The target is a type II toxin-antitoxin system mRNA interferase toxin of the RelE/StbE family, from the Parcubacteria group.

Target sequence: MIIRFTSKFRKAYKKMPKMVKIRAKEREKIFRKNPFDARLDTHKLHGKYKEYWAFTVVGQYRIMLAFSGKEFVDFINIGTHDIHK

Starting nanobody, numbered sequentially along the chain: EVQLVESGGGVVQPGGSLRLSCAASGSIRNALLLAWYRQAPGKQRELVALIAKNGFTFSADSVKGRFTISRVNAKDTVYLQMNSLRPEDTALYYCYMRTELGGRKLDYWGQGTLVTVSS

Computed backbone of the complex, before any changes:
């Protein structure tokens, strides 16, 4: 599995609180071992973002992602629930 | 309602191969996720490999390069090709499917097929 970080994700990540950045790195490690680890609550999004997925970082913070091709995952955005409105 | 039935488990020597099959009683075409999990005695159930609807695949580090998941939608069947088997691969292997209906997540589990790797 190869994780790619979009420019949107990188830009949003830089704006995140320090604690969210720390937890995001921890959750990425869990994701690399099992993208569907129960701790992540990885779930498909609906509506406008129906082709995307999200997992929990901490509290209301989520990472939005897409499964792309055979072995790629694109991290698209990070933030609160507003990122998939 | 979908039922999943695993087959192909058995006893094999280290270095050997097995192919597990999971037959679904309904269509797997629109499944969001198809996967194999395993549980060794005294351990938690763990992900082995998965295949997403769009063709994305993932394998756990412990089996990467040795195990391959595949699906044949026309047969409503999921496979796990297991090569270079090791004693630590001994476990009950479960087929798993995730779908949605009206936005509700639906999970389906098979009953499992036993794989024993011993000399």
């Amino acid at each position: 599995m190869i994780i790619r970080f979009t420019s949107k994700f990188r830009k949003a990540y830089k704006k995140m609180p320090k604690m969210v950045k720390i937890r995001a790195k921890e959750r990425e490690k869990i994701f690399r071992k099992n993208p569907f680890d129960a701790r992540l609550d990885t779930h498909k999004l609906h509506g406008k973002y129906k082709e995307y997925w999200a997992f929990t970082v901490v509290g209301q913070y989520r990472i939005m992602l897409a499964f792309s091709g055979k072995e790629f995952v694109d991290f698209i955005n990070i933030g609160t629930h507003d990122i998939h409105k | 309602e979908v039922q999943l039935v695993e087959s192909g488990g058995g006893v094999v020597q280290p270095g050997g191969s097995l192919r597990l099959s999971c037959a679904a009683s309904g269509s797997i075409r629109n499944a969001l996720l198809l996967a194999w999990y395993r549980q060794a005695p005294g351990k938690q159930r763990e992900l082995v490999a998965l295949i997403a609807k769009n063709g994305f695949t993932f394998s756990a580090d412990s089996v990467k390069g040795r195990f391959t998941i595949s699906r044949v939608n026309a047969k409503d069947t999921v496979y796990l090709q297991m090569n270079s088997l090791r004693p630590e691969d001994t476990a009950l292997y479960y087929c798993y499917m995730r779908t949605e209906l009206g936005g509700r997540k639906l999970d389906y589990w098979g009953q499992g097929t036993l794989v024993t790797v011993s000399s």

All structures and outcomes here come from comparing computed predictions, and none has been measured.

Does T to I at binder position 57 strengthen or weaken the complex?

Neither, according to the prediction, so the starting nanobody remains the baseline. In CDR2, T57 hydrogen-bonds to the backbone of target K70 through both its own backbone and its hydroxyl. Isoleucine keeps only the backbone bond, while binder L33 gains contact with target W53, and binder N54 with target F67. The hydroxyl appears dispensable.

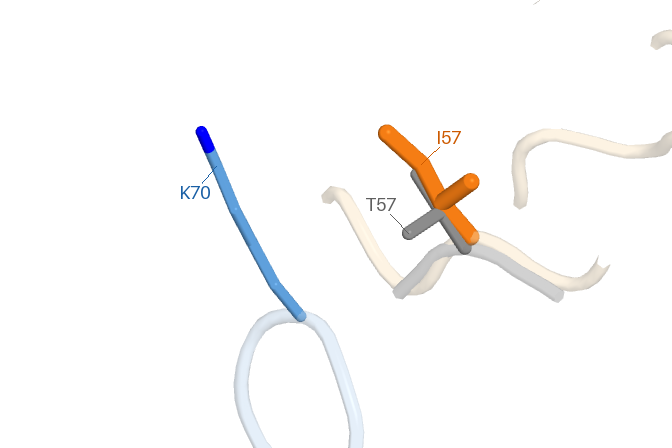
T to I at position 57 beside target K70, with the old side chain gray, the new one orange and the target blue. Only one of the repeated predictions is pictured each time, with dashes for its possible hydrogen bonds; a bond that most other predictions lack is treated as absent in the text.

Does F to W at position 58 leave the nanobody binding better or worse than the baseline?

Far worse, as modelled. F58 in CDR2 lies against target M1, R32, K33, N34 and P35. The tryptophan mutant cannot be placed reliably on the target, so its contacts are unknown, though the larger ring may simply not fit.

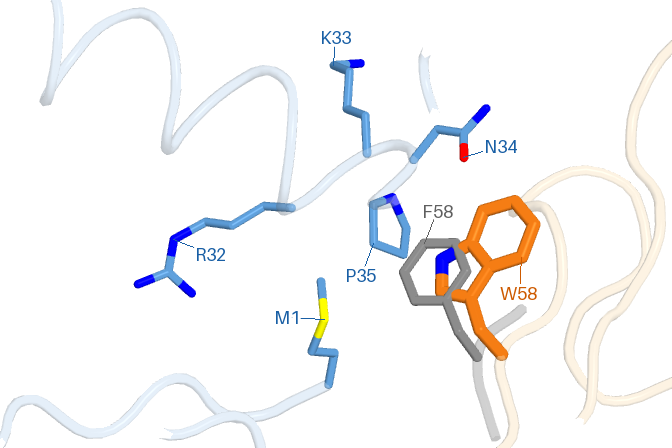
F to W at position 58, with target M1 and R32 through P35.

If a mutant with L to G at position 33 were built, would it beat the baseline?

Probably not; it is predicted to fall far short. L33 in CDR1 rests on the ring of target F36, which glycine hardly reaches. Binder F58 also loses target N34. Binder L50 gains contact with target P35 and binder K105 forms a salt bridge with target D41, but these apparently cannot replace the lost hydrophobic packing.

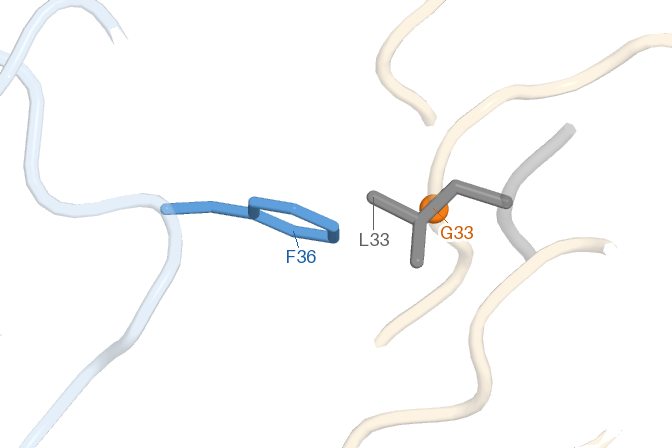
L to G at position 33, with target F36.

Does G to A at position 103 retain, exceed or fall short of the baseline's binding?

It roughly retains it in the prediction, and glycine stays. G103 in CDR3 only grazes target H46, and alanine makes no lasting target contact. An added methyl group seems too small to matter here.

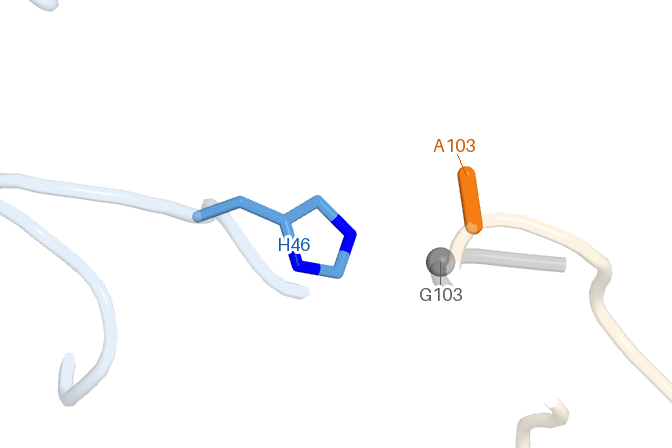
G to A at position 103, with target H46.

Which word fits binding after L to V at position 33, stronger or weaker?

Neither; computed binding is about equal, and leucine is kept. Valine still meets target F36, which suggests that a shorter branched hydrophobic side chain covers the ring well enough.

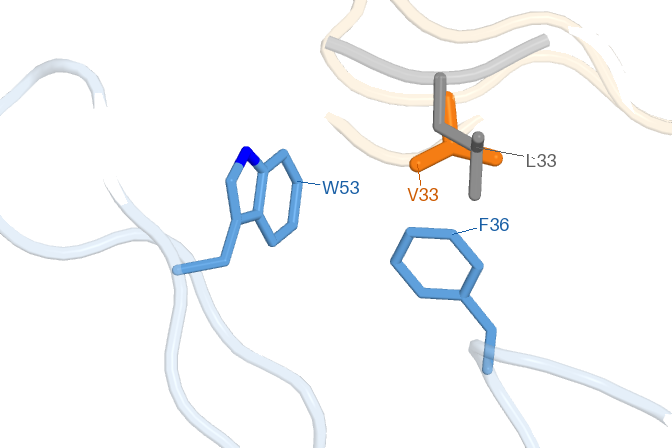
L to V at position 33, with target F36 and W53.

Does T to V at position 57 make the nanobody stickier?

No, it is predicted to be about as sticky, and the baseline stands. Valine has nearly threonine's shape, with a methyl in place of the hydroxyl. It trades the side-chain hydrogen bond for packing against target K70 and, like isoleucine, preserves the bond between the backbones.

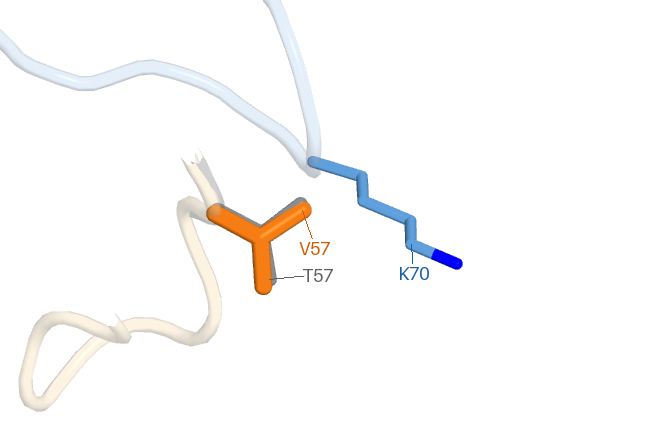
T to V at position 57, with target K70.

Does L to T at position 32 strengthen or weaken the complex?

It weakens the modelled complex. Both side chains at this CDR1 position touch target K44 and W53. The mutant even adds contacts, from binder F56, E100 and K105 to target K70, K44 and D41 respectively, so the contacts alone do not explain the loss. Perhaps the smaller, more polar threonine is a poorer match for the tryptophan ring and the lysine's hydrocarbon stem.

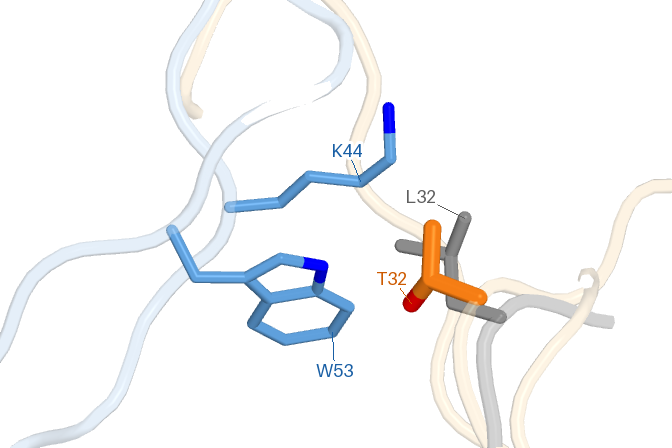
L to T at position 32, with target K44 and W53.

Is binding better or worse with F to M at position 58?

Neither; predicted binding looks about equal, so phenylalanine stays. Methionine keeps target M1 and P35 but lets go of R32, K33 and N34, while binder N54 settles against target F67. A flexible hydrophobic chain seems to cover what matters on this patch, without the bulk of tryptophan.

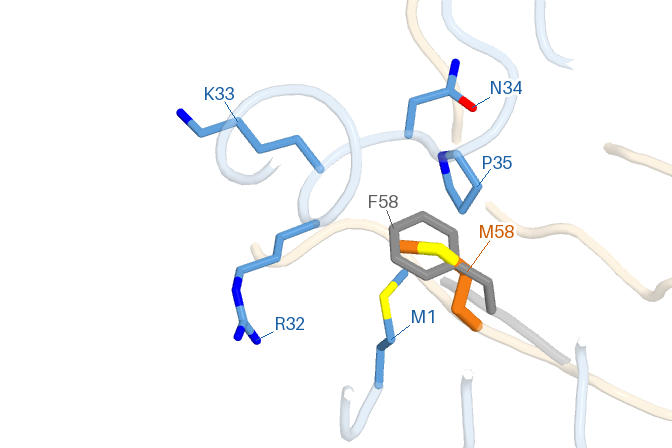
F to M at position 58, with target M1 and R32 through P35.

Would a nanobody built with N to T at position 54 outdo the baseline?

Probably not; the two are predicted to be even, and asparagine remains. N54 in CDR2 hydrogen-bonds to the backbone of target F67, whereas threonine only brushes that residue. The bond may be worth little because water can satisfy the same groups.

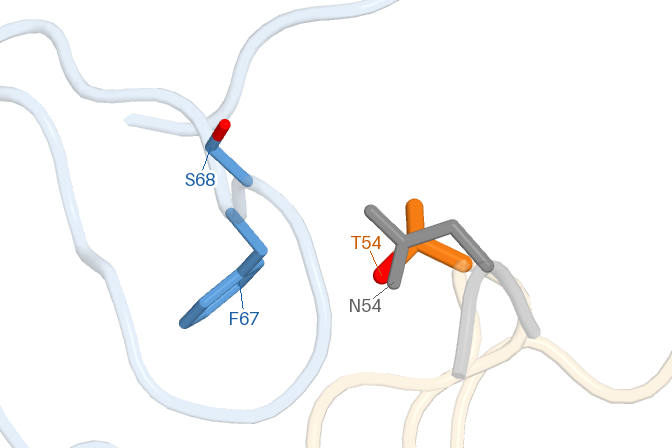
N to T at position 54, with target F67 and S68.

With G to N at position 102 and G to L at position 103, does the mutant match, exceed or trail the baseline?

It exceeds it in predicted binding, and both substitutions enter the baseline. Position 102 has no stable target contact before or after, but L103 now lies against target H46, which glycine only skimmed. The longer reach is a plausible cause, given that alanine changed little. Still, the substitutions came together, so neither can take the credit, and replacing glycines may also stiffen CDR3.

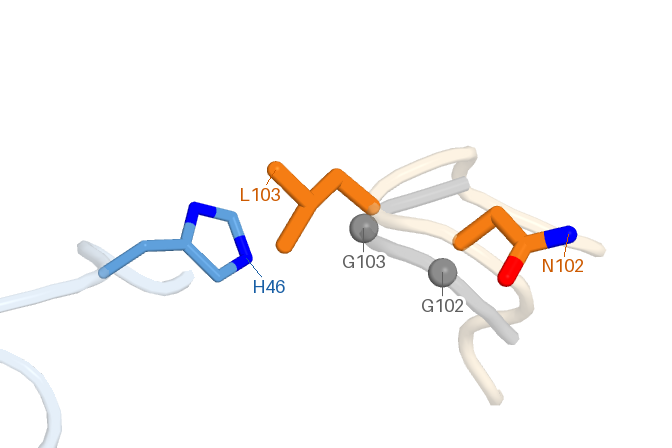
G to N at position 102 and G to L at position 103, with target H46.

Is binding stronger or weaker with K to R at position 105?

Stronger, by prediction, and R105 is carried forward. Neither lysine nor arginine at this CDR3 position touches the target consistently, so no direct contact explains the gain. Binder R98 does newly lean on target F36, hinting at an indirect effect on how the loop sits.

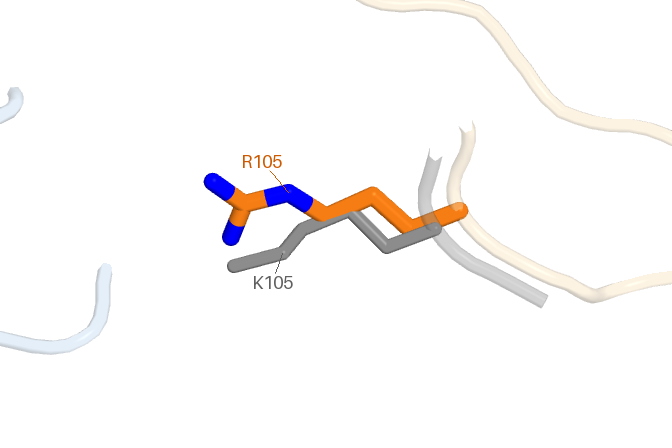
K to R at position 105, with no target residue near enough to draw.

Does L to K at position 50 make the nanobody stickier?

No, it is predicted to be far less sticky. L50 in CDR2 is part of the cluster around target F36, and the lysine mutant yields no trustworthy bound arrangement. A likely reason is the cost of burying a charge in this hydrophobic spot.

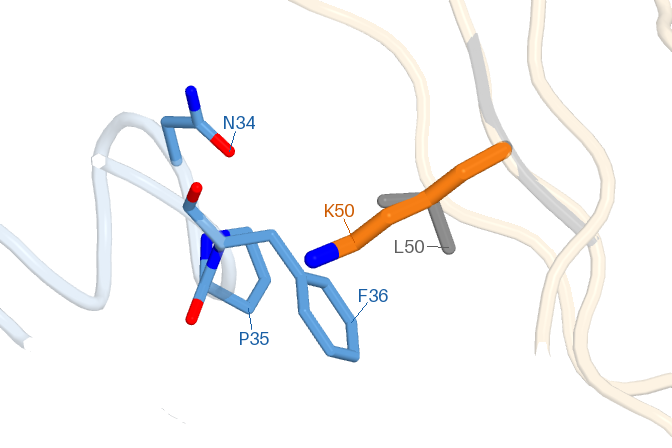
L to K at position 50, laid onto the earlier design's pose, with target N34, P35 and F36.

Does E to F at position 100 strengthen or weaken the complex?

It greatly weakens the predicted complex. In the current baseline, E100 in CDR3 both presses against target H46 and hydrogen-bonds to it. Phenylalanine keeps the packing but cannot form the bond. Binder R98 also loses target F36, although binder L33 gains target W53. The histidine seems to need a polar partner here, and the bulky ring may disturb the loop as well.

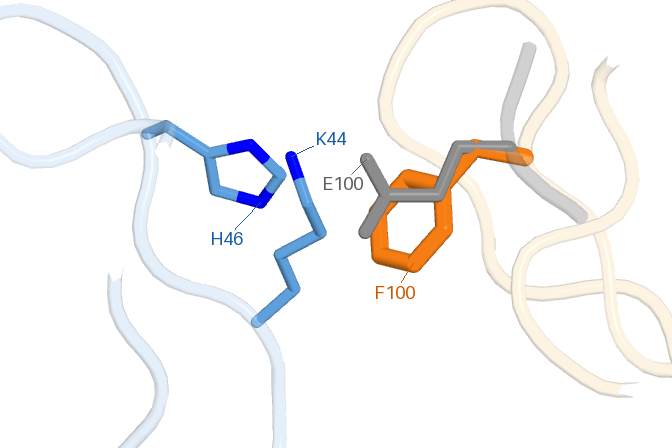
E to F at position 100, with target K44 and H46.

Does E to M at position 100 leave binding better or worse?

Worse in the prediction, though less severely than with phenylalanine, so glutamate stays. Methionine also touches target H46 without the hydrogen bond. Since both replacements lose ground, glutamate's bond or its charge probably supplies something that packing cannot.

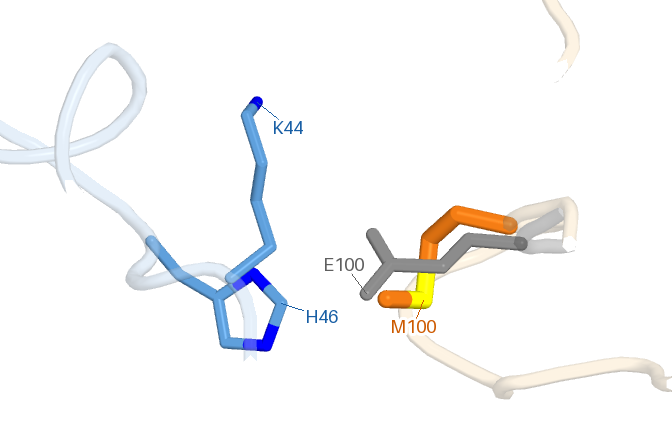
E to M at position 100, with target K44 and H46.

If a mutant with L to P at position 33 were made, would it beat the baseline?

Probably not; its computed binding falls far below. Proline still contacts target F36, as leucine and valine do, so the contact itself does not account for the drop. Proline restricts the backbone and lacks an amide hydrogen, either of which could distort CDR1.

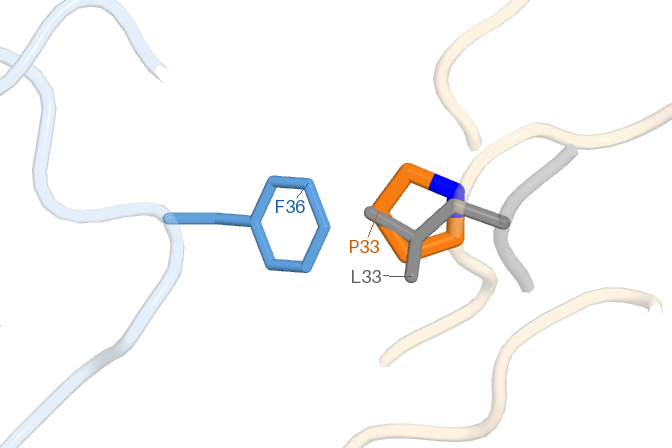
L to P at position 33, with target F36.

Does A to L at position 52 retain, exceed or fall short of the baseline's binding?

It is predicted to exceed it, and L52 joins the baseline. Alanine at this CDR2 position has no persistent target contact, whereas leucine reaches both F36 and F67 of the target. Binder F56 also picks up target K70. The larger side chain probably fills a hydrophobic gap between the aromatic rings.

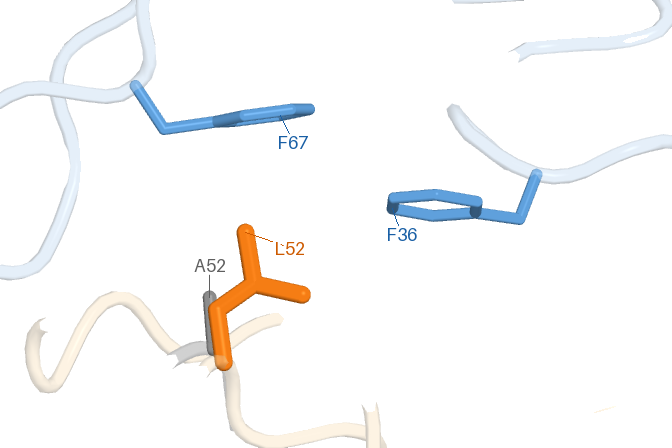
A to L at position 52, with target F36 and F67.

Which design comes out best overall?

It is the nanobody carrying A to L at position 52, G to N at 102, G to L at 103 and K to R at 105. It is predicted to bind far better than the starting design, and its interface is modelled with confidence.

Final sequence: EVQLVESGGGVVQPGGSLRLSCAASGSIRNALLLAWYRQAPGKQRELVALILKNGFTFSADSVKGRFTISRVNAKDTVYLQMNSLRPEDTALYYCYMRTELNLRRLDYWGQGTLVTVSS

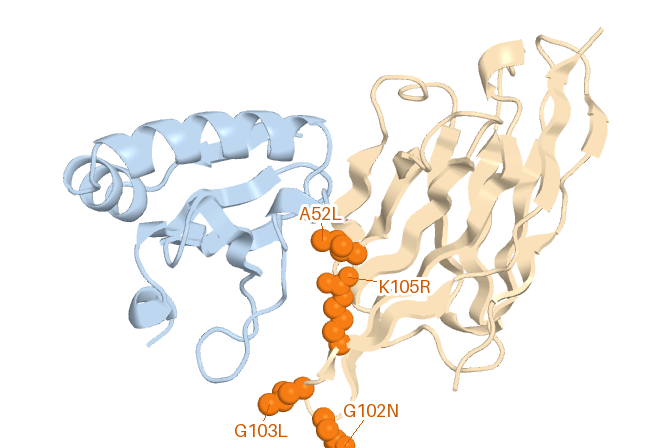
The whole final complex, with the target pale blue, the binder pale orange and the side chains that differ from the start as orange spheres.

What does this target want from a binder?

The predictions favor hydrophobic cover for target F36 and F67. Binder L33, L50, L52 and R98 gather around the former, while L52 and the untested F56 meet the latter. Position 33 accepts leucine or valine, and position 52 does better with leucine than alanine. Leucine at 32 suits target K44 and W53, and phenylalanine or methionine at 58 suits target M1 and P35.

Around target H46, the predictions favor a hydrogen-bonding glutamate at binder position 100, along with leucine at 103, which was tested only together with asparagine at 102. Arginine is preferred to lysine at 105, apparently for indirect reasons. The side-chain hydrogen bonds at 54 and 57 look optional, while the backbone bond from 57 to target K70 persists with every residue tried there.

The substitutions to avoid, by these predictions, are glycine or proline at 33, lysine at 50, threonine at 32, tryptophan at 58, and nonpolar replacements such as phenylalanine or methionine at 100.